# Side-chain swaps in a nanobody against a NadR/Ttd14 AAA domain-containing protein

Target, the NadR/Ttd14 AAA domain-containing protein: MSCEKFYVITGASGAGKSTLLNALGERGISVMPEAALSIVQEQESSDGTRLPGTDLQAFMNAVMERNIRACEAAKSLPPPVFFDRGMPERIAHMKRLSLDRNPAYVEASQARRYANTVFVAEPWPEIYVCDQWRRAPFARAARSFEPTVLAYVDEGYTTCVLPKVSVERRVAFILAHVRRLRAGEAA

Starting nanobody binder, numbered sequentially along the chain: EVQLVESGGGLVQPGGSLRLSCAASGFSSFSAGYIHWVRRAPGKGEELVARIQPLVDYTYYADSVKGRFTISADISKNTAYLQMNSLRVEDTAVYYCARVRVIVDSSFRPHYKHHWGQGTLVTVSS

Structure prediction before any mutation:
């Protein structure tokens, strides 16, 4: 059973995902904020220690708990609701890092299903930028793509790769797919 | 200036049909956000009757009208419609069209921005 109201957009770092989600939000469509960045900003502004370099387990727990809260809050929003990444990849990331995975997180991800189609931004070297916040070479950043995709496939989702086109055309691509999925669901 | 104008209201007998229109002007993108039809019956509060996201045809209907009313949008004409069939006396109300945008903040609180029309009266009686 899948929720055809909640759509995940995920993918490789530096592949235009943030620009795309901002563009959807500017269209007045429901967009949930990115959990990991929100946690970093909150911890730095409050001198907190739940940061990747300081306490990775607590950081990943906070990110997952924020994803769970986002799903609950999204129930009151008008559909479609777009999410910036989702719970499956957080759980898979904890596993890859050999971190503890609270059984409640696994249960939450299985119980709180997103729409079956997950939109993925593949690595895109032409737009990848190293800066003071993103130091990794493109090749290293690109290696996270396959594990991210597999995290959703392993939980029974289907992925839809976004075209490497302008943000306006990416928005049109996503909305056309959602419209088509809605038409098939209503039949 | 942003403007929504409802039309198509009037007097109709029980079991009859009406089609309301909501014509938008002054919007840079009519399809952004959501279009609501809201009604206010005499002595009663506001009721969200139907909602559509025009780009993807996501719709909502109140239980009181489900199966009888259909919301639609024609983006090329900047117009939304409410087809009302099998009308009942209790459907008598002023019907308002609204364009609604939602922005979700970092605390997951929604912030709604409404642009309202002036309303059109629907009277269902013998």
């Amino acid at each position: 059973m899948s929720c055809e109201k909640f759509y995940v957009i995920t993918g490789a770092s530096g592949a235009g995902k943030s620009t795309l989600l901002n563009a959807l939000g500017e269209r007045g469509i429901s967009v949930m904020p990115e959990a990991a960045l929100s946690i970093v900003q909150e911890q730095e502004s409050s001198d907190g220690t739940r940061l990747p370099g300081t306490d990775l387990q607590a950081f990943m727990n906070a990110v997952m708990e924020r994803n769970i809260r986002a799903c609950e809050a999204a129930k009151s929003l008008p559909p479609p609701v777009f999410f910036d990444r989702g719970m499956p990849e957080r759980i898979a990331h904890m596993k890859r890092l050999s971190l503890d995975r609270n059984p409640a997180y696994v249960e939450a991800s299985q119980a709180r299903r997103y729409a079956n189609t997950v939109f993925v931004a593949e690595p895109w070297p032409e737009i990848y930028v190293c800066d003071q916040w993103r130091r990794a070479p493109f090749a290293r950043a690109a290696r996270s793509f396959e594990p991210t995709v597999l995290a959703y496939v392993d939980e029974g989702y289907t992925t839809c790769v976004l075209p490497k086109v302008s943000v306006e055309r990416r928005v049109a691509f996503i909305l056309a797919h959602v419209r088509r999925l809605r038409a098939g669901e209503a039949a | 200036e942003v403007q929504l104008v409802e039309s198509g209201g009037g007097l109709v007998q029980p079991g009859g049909s009406l089609r309301l229109s909501c014509a938008a002007s002054g919007f840079s993108s009519f399809s952004a956000g959501y279009i609501h039809w809201v009604r206010r019956a005499p002595g009663k509060g506001e009721e969200l009757v139907a909602r559509i996201q025009p780009l993807v045809d996501y719709t909502y209907y109140a239980d009181s009208v489900k199966g009888r009313f259909t919301i639609s949008a024609d983006i090329s004409k900047n117009t939304a419609y409410l087809q009302m069939n099998s009308l009942r006396v209790e459907d008598t109300a002023v019907y308002y069209c609204a364009r609604v945008r939602v922005i979700v903040d970092s605390s997951f609180r929604p912030h709604y921005k409404h642009h309202w029309g002036q309303g059109t009266l629907v009277t269902v009686s013998s």

All structures and binding outcomes here are computed predictions, not experimental measurements.

1. Assuming the binder acquires R51F, Y58K and V104R, the complex is predicted to be far less stable than the starting one. Originally, binder R51 rests on target P78, binder Y58 covers target P79 and P80, and binder V104 meets target M32 and L77. New charges may suit these nonpolar surfaces poorly, but the candidate cannot be placed reliably and no swap can be blamed alone. All are dropped.

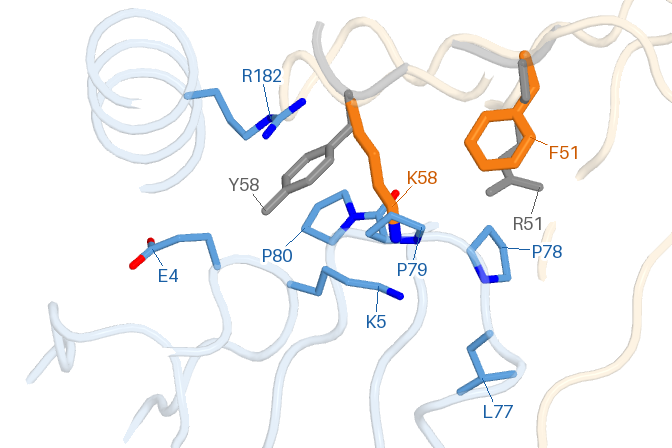
Y58K and R51F laid onto the earlier pose near target E4, K5 and P78 to P80, with old side chains gray, new ones orange and target residues blue. Each close-up shows one of several predicted models, with close polar atoms joined by dashes; a bond that most other predictions lack is treated as absent in the text.

2. For the S106P candidate, we'd expect binding on par with the starting design's. This CDR3 position hydrogen-bonds to target R66 through its backbone, and proline preserves the bond, which may explain the tolerance. Serine stays.

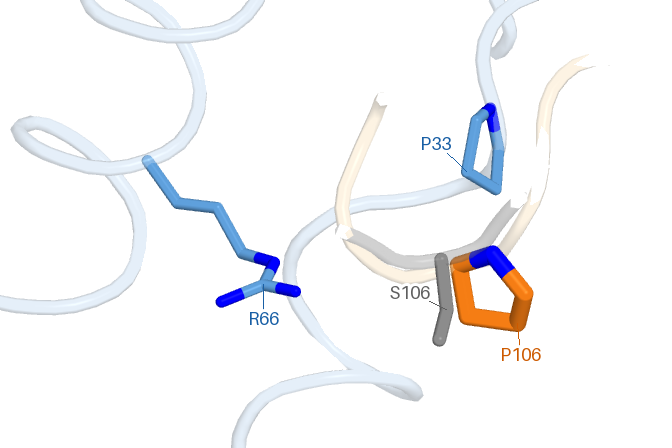
S106P beside target P33 and R66.

3. By the model's reckoning, Y58L makes a weaker binder than the starting design. The CDR2 tyrosine hydrogen-bonds to target Y7 and the E4 backbone while lying against K5, Y7, P79, P80 and R182. Leucine reaches only target K5, P79 and P80 and forms neither bond, suggesting that a smaller, purely aliphatic side chain cannot span this patch. Tyrosine is retained.

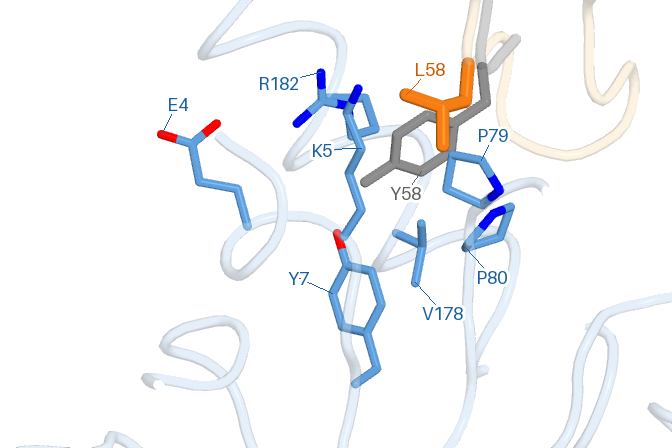
Y58L among target E4, K5, Y7, P79, P80 and R182.

4. The swap is V104Y, and the predicted verdict is strongly destabilizing relative to the starting design. In CDR3, valine nestles against target M32 and L77, whereas tyrosine leaves the binder without a dependable pose. The likely inference is that this hydrophobic spot has too little room for a large ring. Valine stays.

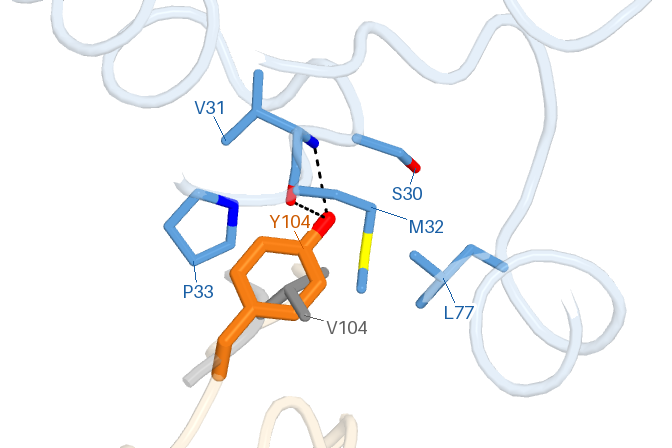
V104Y near target S30 to P33 and L77.

5. Per the model, combining R101H, S106E and F108I in CDR3 lowers affinity far below the starting design's. Histidine loses the arginine's hydrogen bond to the target E26 backbone and only grazes G28, while glutamate keeps the backbone bond to target R66. Isoleucine still touches target M32, R66 and A70, but gives up the phenylalanine's reach to P33, R69 and A73, and the binder shifts. Losing the broad ring plausibly matters, although its effect is not isolated. None of these swaps is kept.

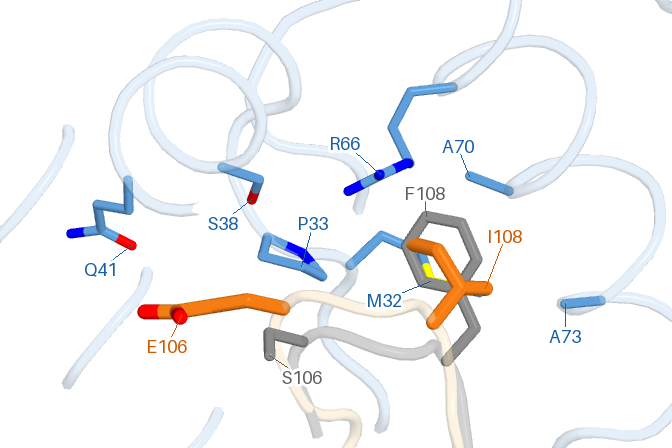
F108I and S106E with target M32, P33, R66, A70 and A73.

6. For A32N, the computed call is improved binding over the starting design. Alanine and asparagine both lean on target R27 from CDR1, and nearby binder Y34 gains a contact with target I29. A small adjustment of the loop may be responsible, since the swapped residue's own contacts do not explain the gain. This becomes the best design so far.

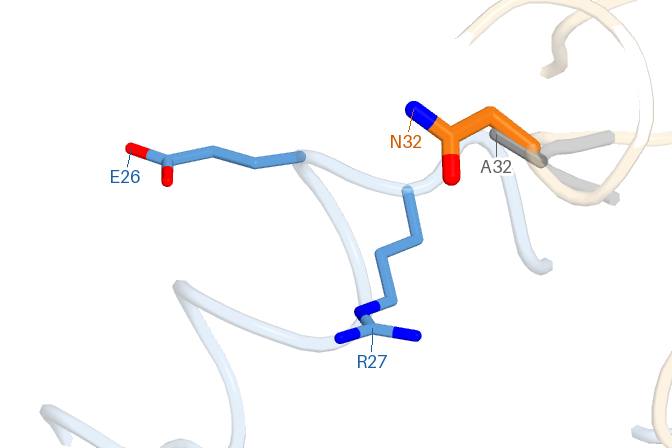
A32N beside target E26 and R27.

7. Assuming that design acquires S106R, the modelled complex is about as stable as before. Like serine and proline, arginine bonds to target R66 through its backbone, again suggesting that the side chain matters little. The swap is not adopted here.

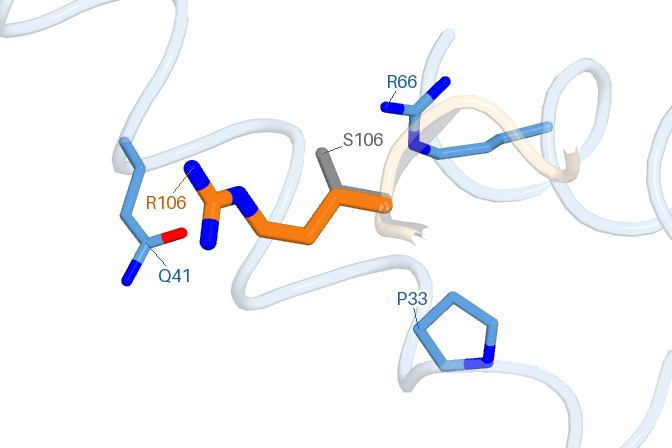
S106R with target P33, Q41 and R66.

8. For the candidate with Y34F, R101K and V104E, we'd expect much weaker binding than for the best design so far. Phenylalanine lacks the hydroxyl through which binder Y34 bonds to target S30 and the backbone of P78 to P80. Lysine replaces the arginine bonded to target E26, and glutamate brings charge to the position facing target M32 and L77. No trustworthy pose emerges to help separate these effects, and the set is discarded.

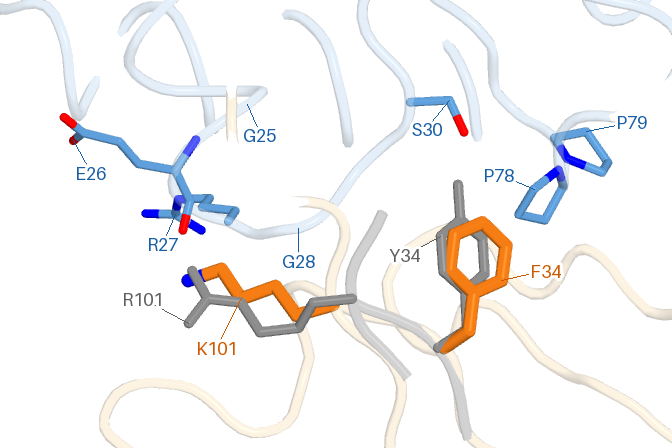
Y34F and R101K laid onto the earlier pose near target E26, G28, S30, P78 and P79.

9. By the model's reckoning, the P110L candidate binds more weakly than the best design so far. Leucine keeps this CDR3 position's contact with target L77 and adds S76, but the binder's CDR2 loses contacts with target P80, V178 and R179. Proline's rigid ring may hold CDR3 in a shape that seats the rest of the binder. It stays.

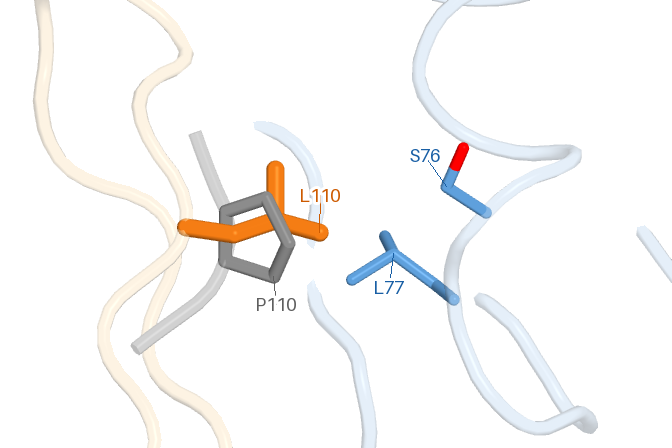
P110L beside target S76 and L77.

10. With Y34N, the predicted verdict is a more stable complex than the best design so far forms. The CDR1 tyrosine touches target I29, P78 and P79 and makes hydrogen bonds, whereas asparagine merely touches P78. Elsewhere some contacts lapse, but binder Y58 reaches target V178, binder F108 reaches target A35, and the binder S106 backbone bonds to target S38. The smaller residue may let the other loops settle more favorably. N34 is carried forward alongside N32.

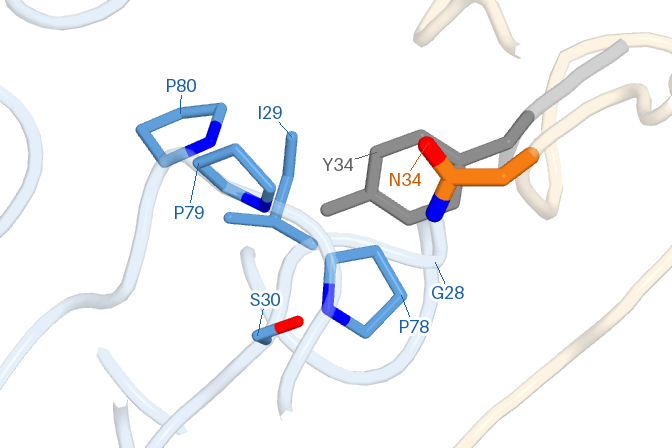
Y34N near target I29, S30 and P78 to P80.

11. Per the model, L55W, Y58W and S106R together boost affinity over the best design so far. In CDR2, binder W55 keeps its contact with target R27 and its backbone bond to R179, but leaves I29 and L175. Binder W58 covers target K5, P79, P80, V178 and R182 as tyrosine does, without the bond to Y7. Binder R106 retains a backbone bond to target S38 but not R66. Binder Q53 also gains a bond to the target R27 backbone, and binder T59 replaces D57 in bonding to target R182. The larger rings may reseat CDR2, though no swap earns individual credit. All three are carried forward.

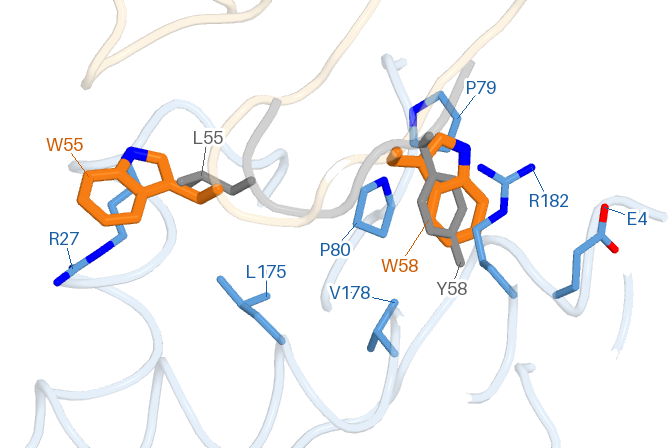
Y58W and L55W among target R27, P79, P80, L175, V178 and R182.

12. For V56F, D57N and V102L, the computed call is greatly weakened binding relative to the best design so far. Beforehand, binder V56 sits among target P80, L175 and V178, binder D57 brushes target R179, and binder V102 touches target P78. Enlarging the valines could crowd the interface, but without a reliable pose this remains conjecture. The swaps are dropped.

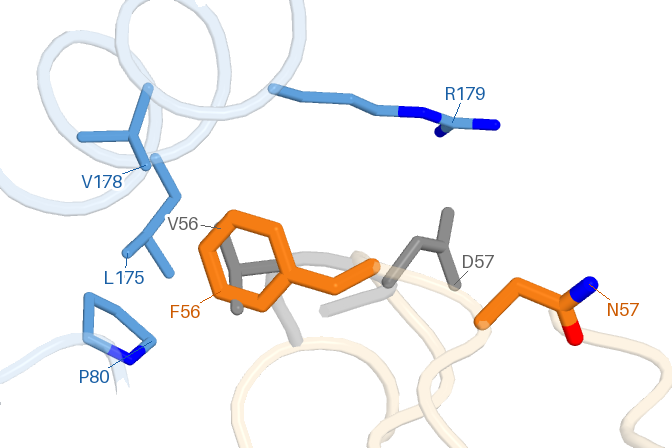
V56F and D57N with target P80, L175, V178 and R179.

13. Assuming the best design so far acquires N34W, W58S and F108V, the complex is expected to be far less stable. The swaps add bulk beside target P78 while removing the rings that cover target P79 and P80 on one side and M32 and P33 on the other. Either crowding or lost packing could explain why the model finds no convincing placement. None is retained.

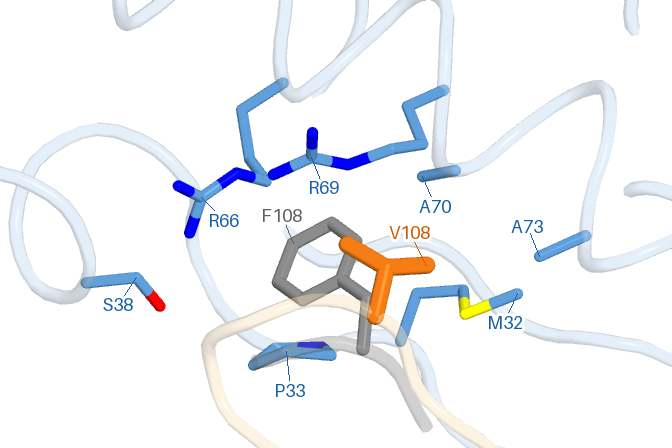
F108V with target M32, P33, R66, A70 and A73.

14. For the candidate with N34H, W58Y and K113S, we'd expect binding comparable to that of the best design so far. Histidine touches target P78 as asparagine does. Tyrosine keeps target P79, P80 and R182, trading K5 and V178 for a bond to the E4 backbone. Binder position 113 makes no lasting contact either way. Either aromatic residue thus seems acceptable at 58, and the design stays unchanged.

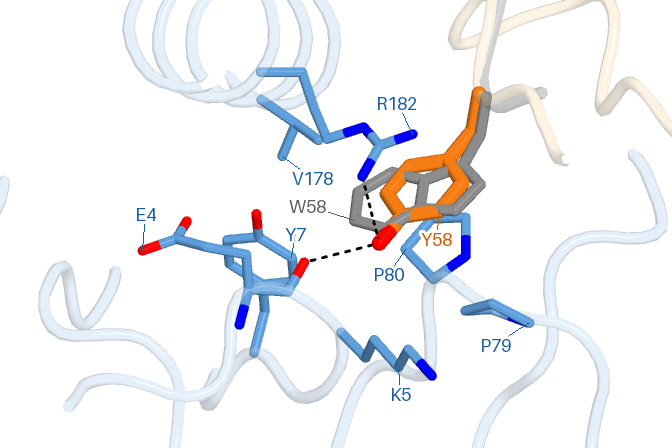
W58Y among target E4, K5, P79, P80, V178 and R182.

15. By the model's reckoning, R101T gives about as good a binder as the best design so far. By now this CDR3 arginine has no persistent target contact, and neither does threonine, which probably explains the indifference. Binder N32 picks up contact with target E26, without evident benefit. Arginine stays.

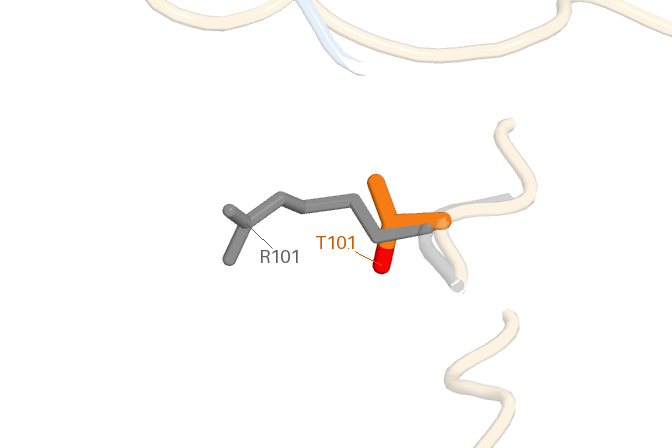
R101T, with no target residue near enough to be drawn.

The best design overall is candidate 11, which carries A32N, Y34N, L55W, Y58W and S106R and is predicted to bind far better than the start.

Final sequence: EVQLVESGGGLVQPGGSLRLSCAASGFSSFSNGNIHWVRRAPGKGEELVARIQPWVDWTYYADSVKGRFTISADISKNTAYLQMNSLRVEDTAVYYCARVRVIVDRSFRPHYKHHWGQGTLVTVSS

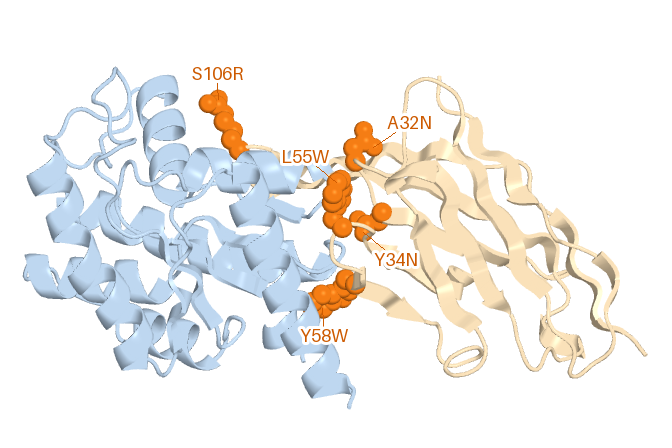
The final complex, with the target pale blue, the binder pale orange and side chains that differ from the start as orange spheres.

The predictions favor a binder whose CDR2 and CDR3 fit nonpolar side chains around the target's L77 to P80 loop and the neighboring surfaces. Binder position 58 is best served by tyrosine or tryptophan, 104 by a compact hydrophobe such as valine, and 110 by proline. Binder F108, V56 and V102 also carry the interface, although the case for keeping them rests on combined swaps. In CDR1, asparagine is favored over the starting residues at 32 and 34. Tryptophan is accommodated at 55, and 106 tolerates varied side chains, apparently because it bonds through its backbone.

The predictions argue against shrinking the binder's ring at 58, putting a large ring at 104 or exchanging proline for leucine at 110. Less certainly, they also disfavor charge at 104, a smaller residue at 108 and extra bulk at 56 or 102.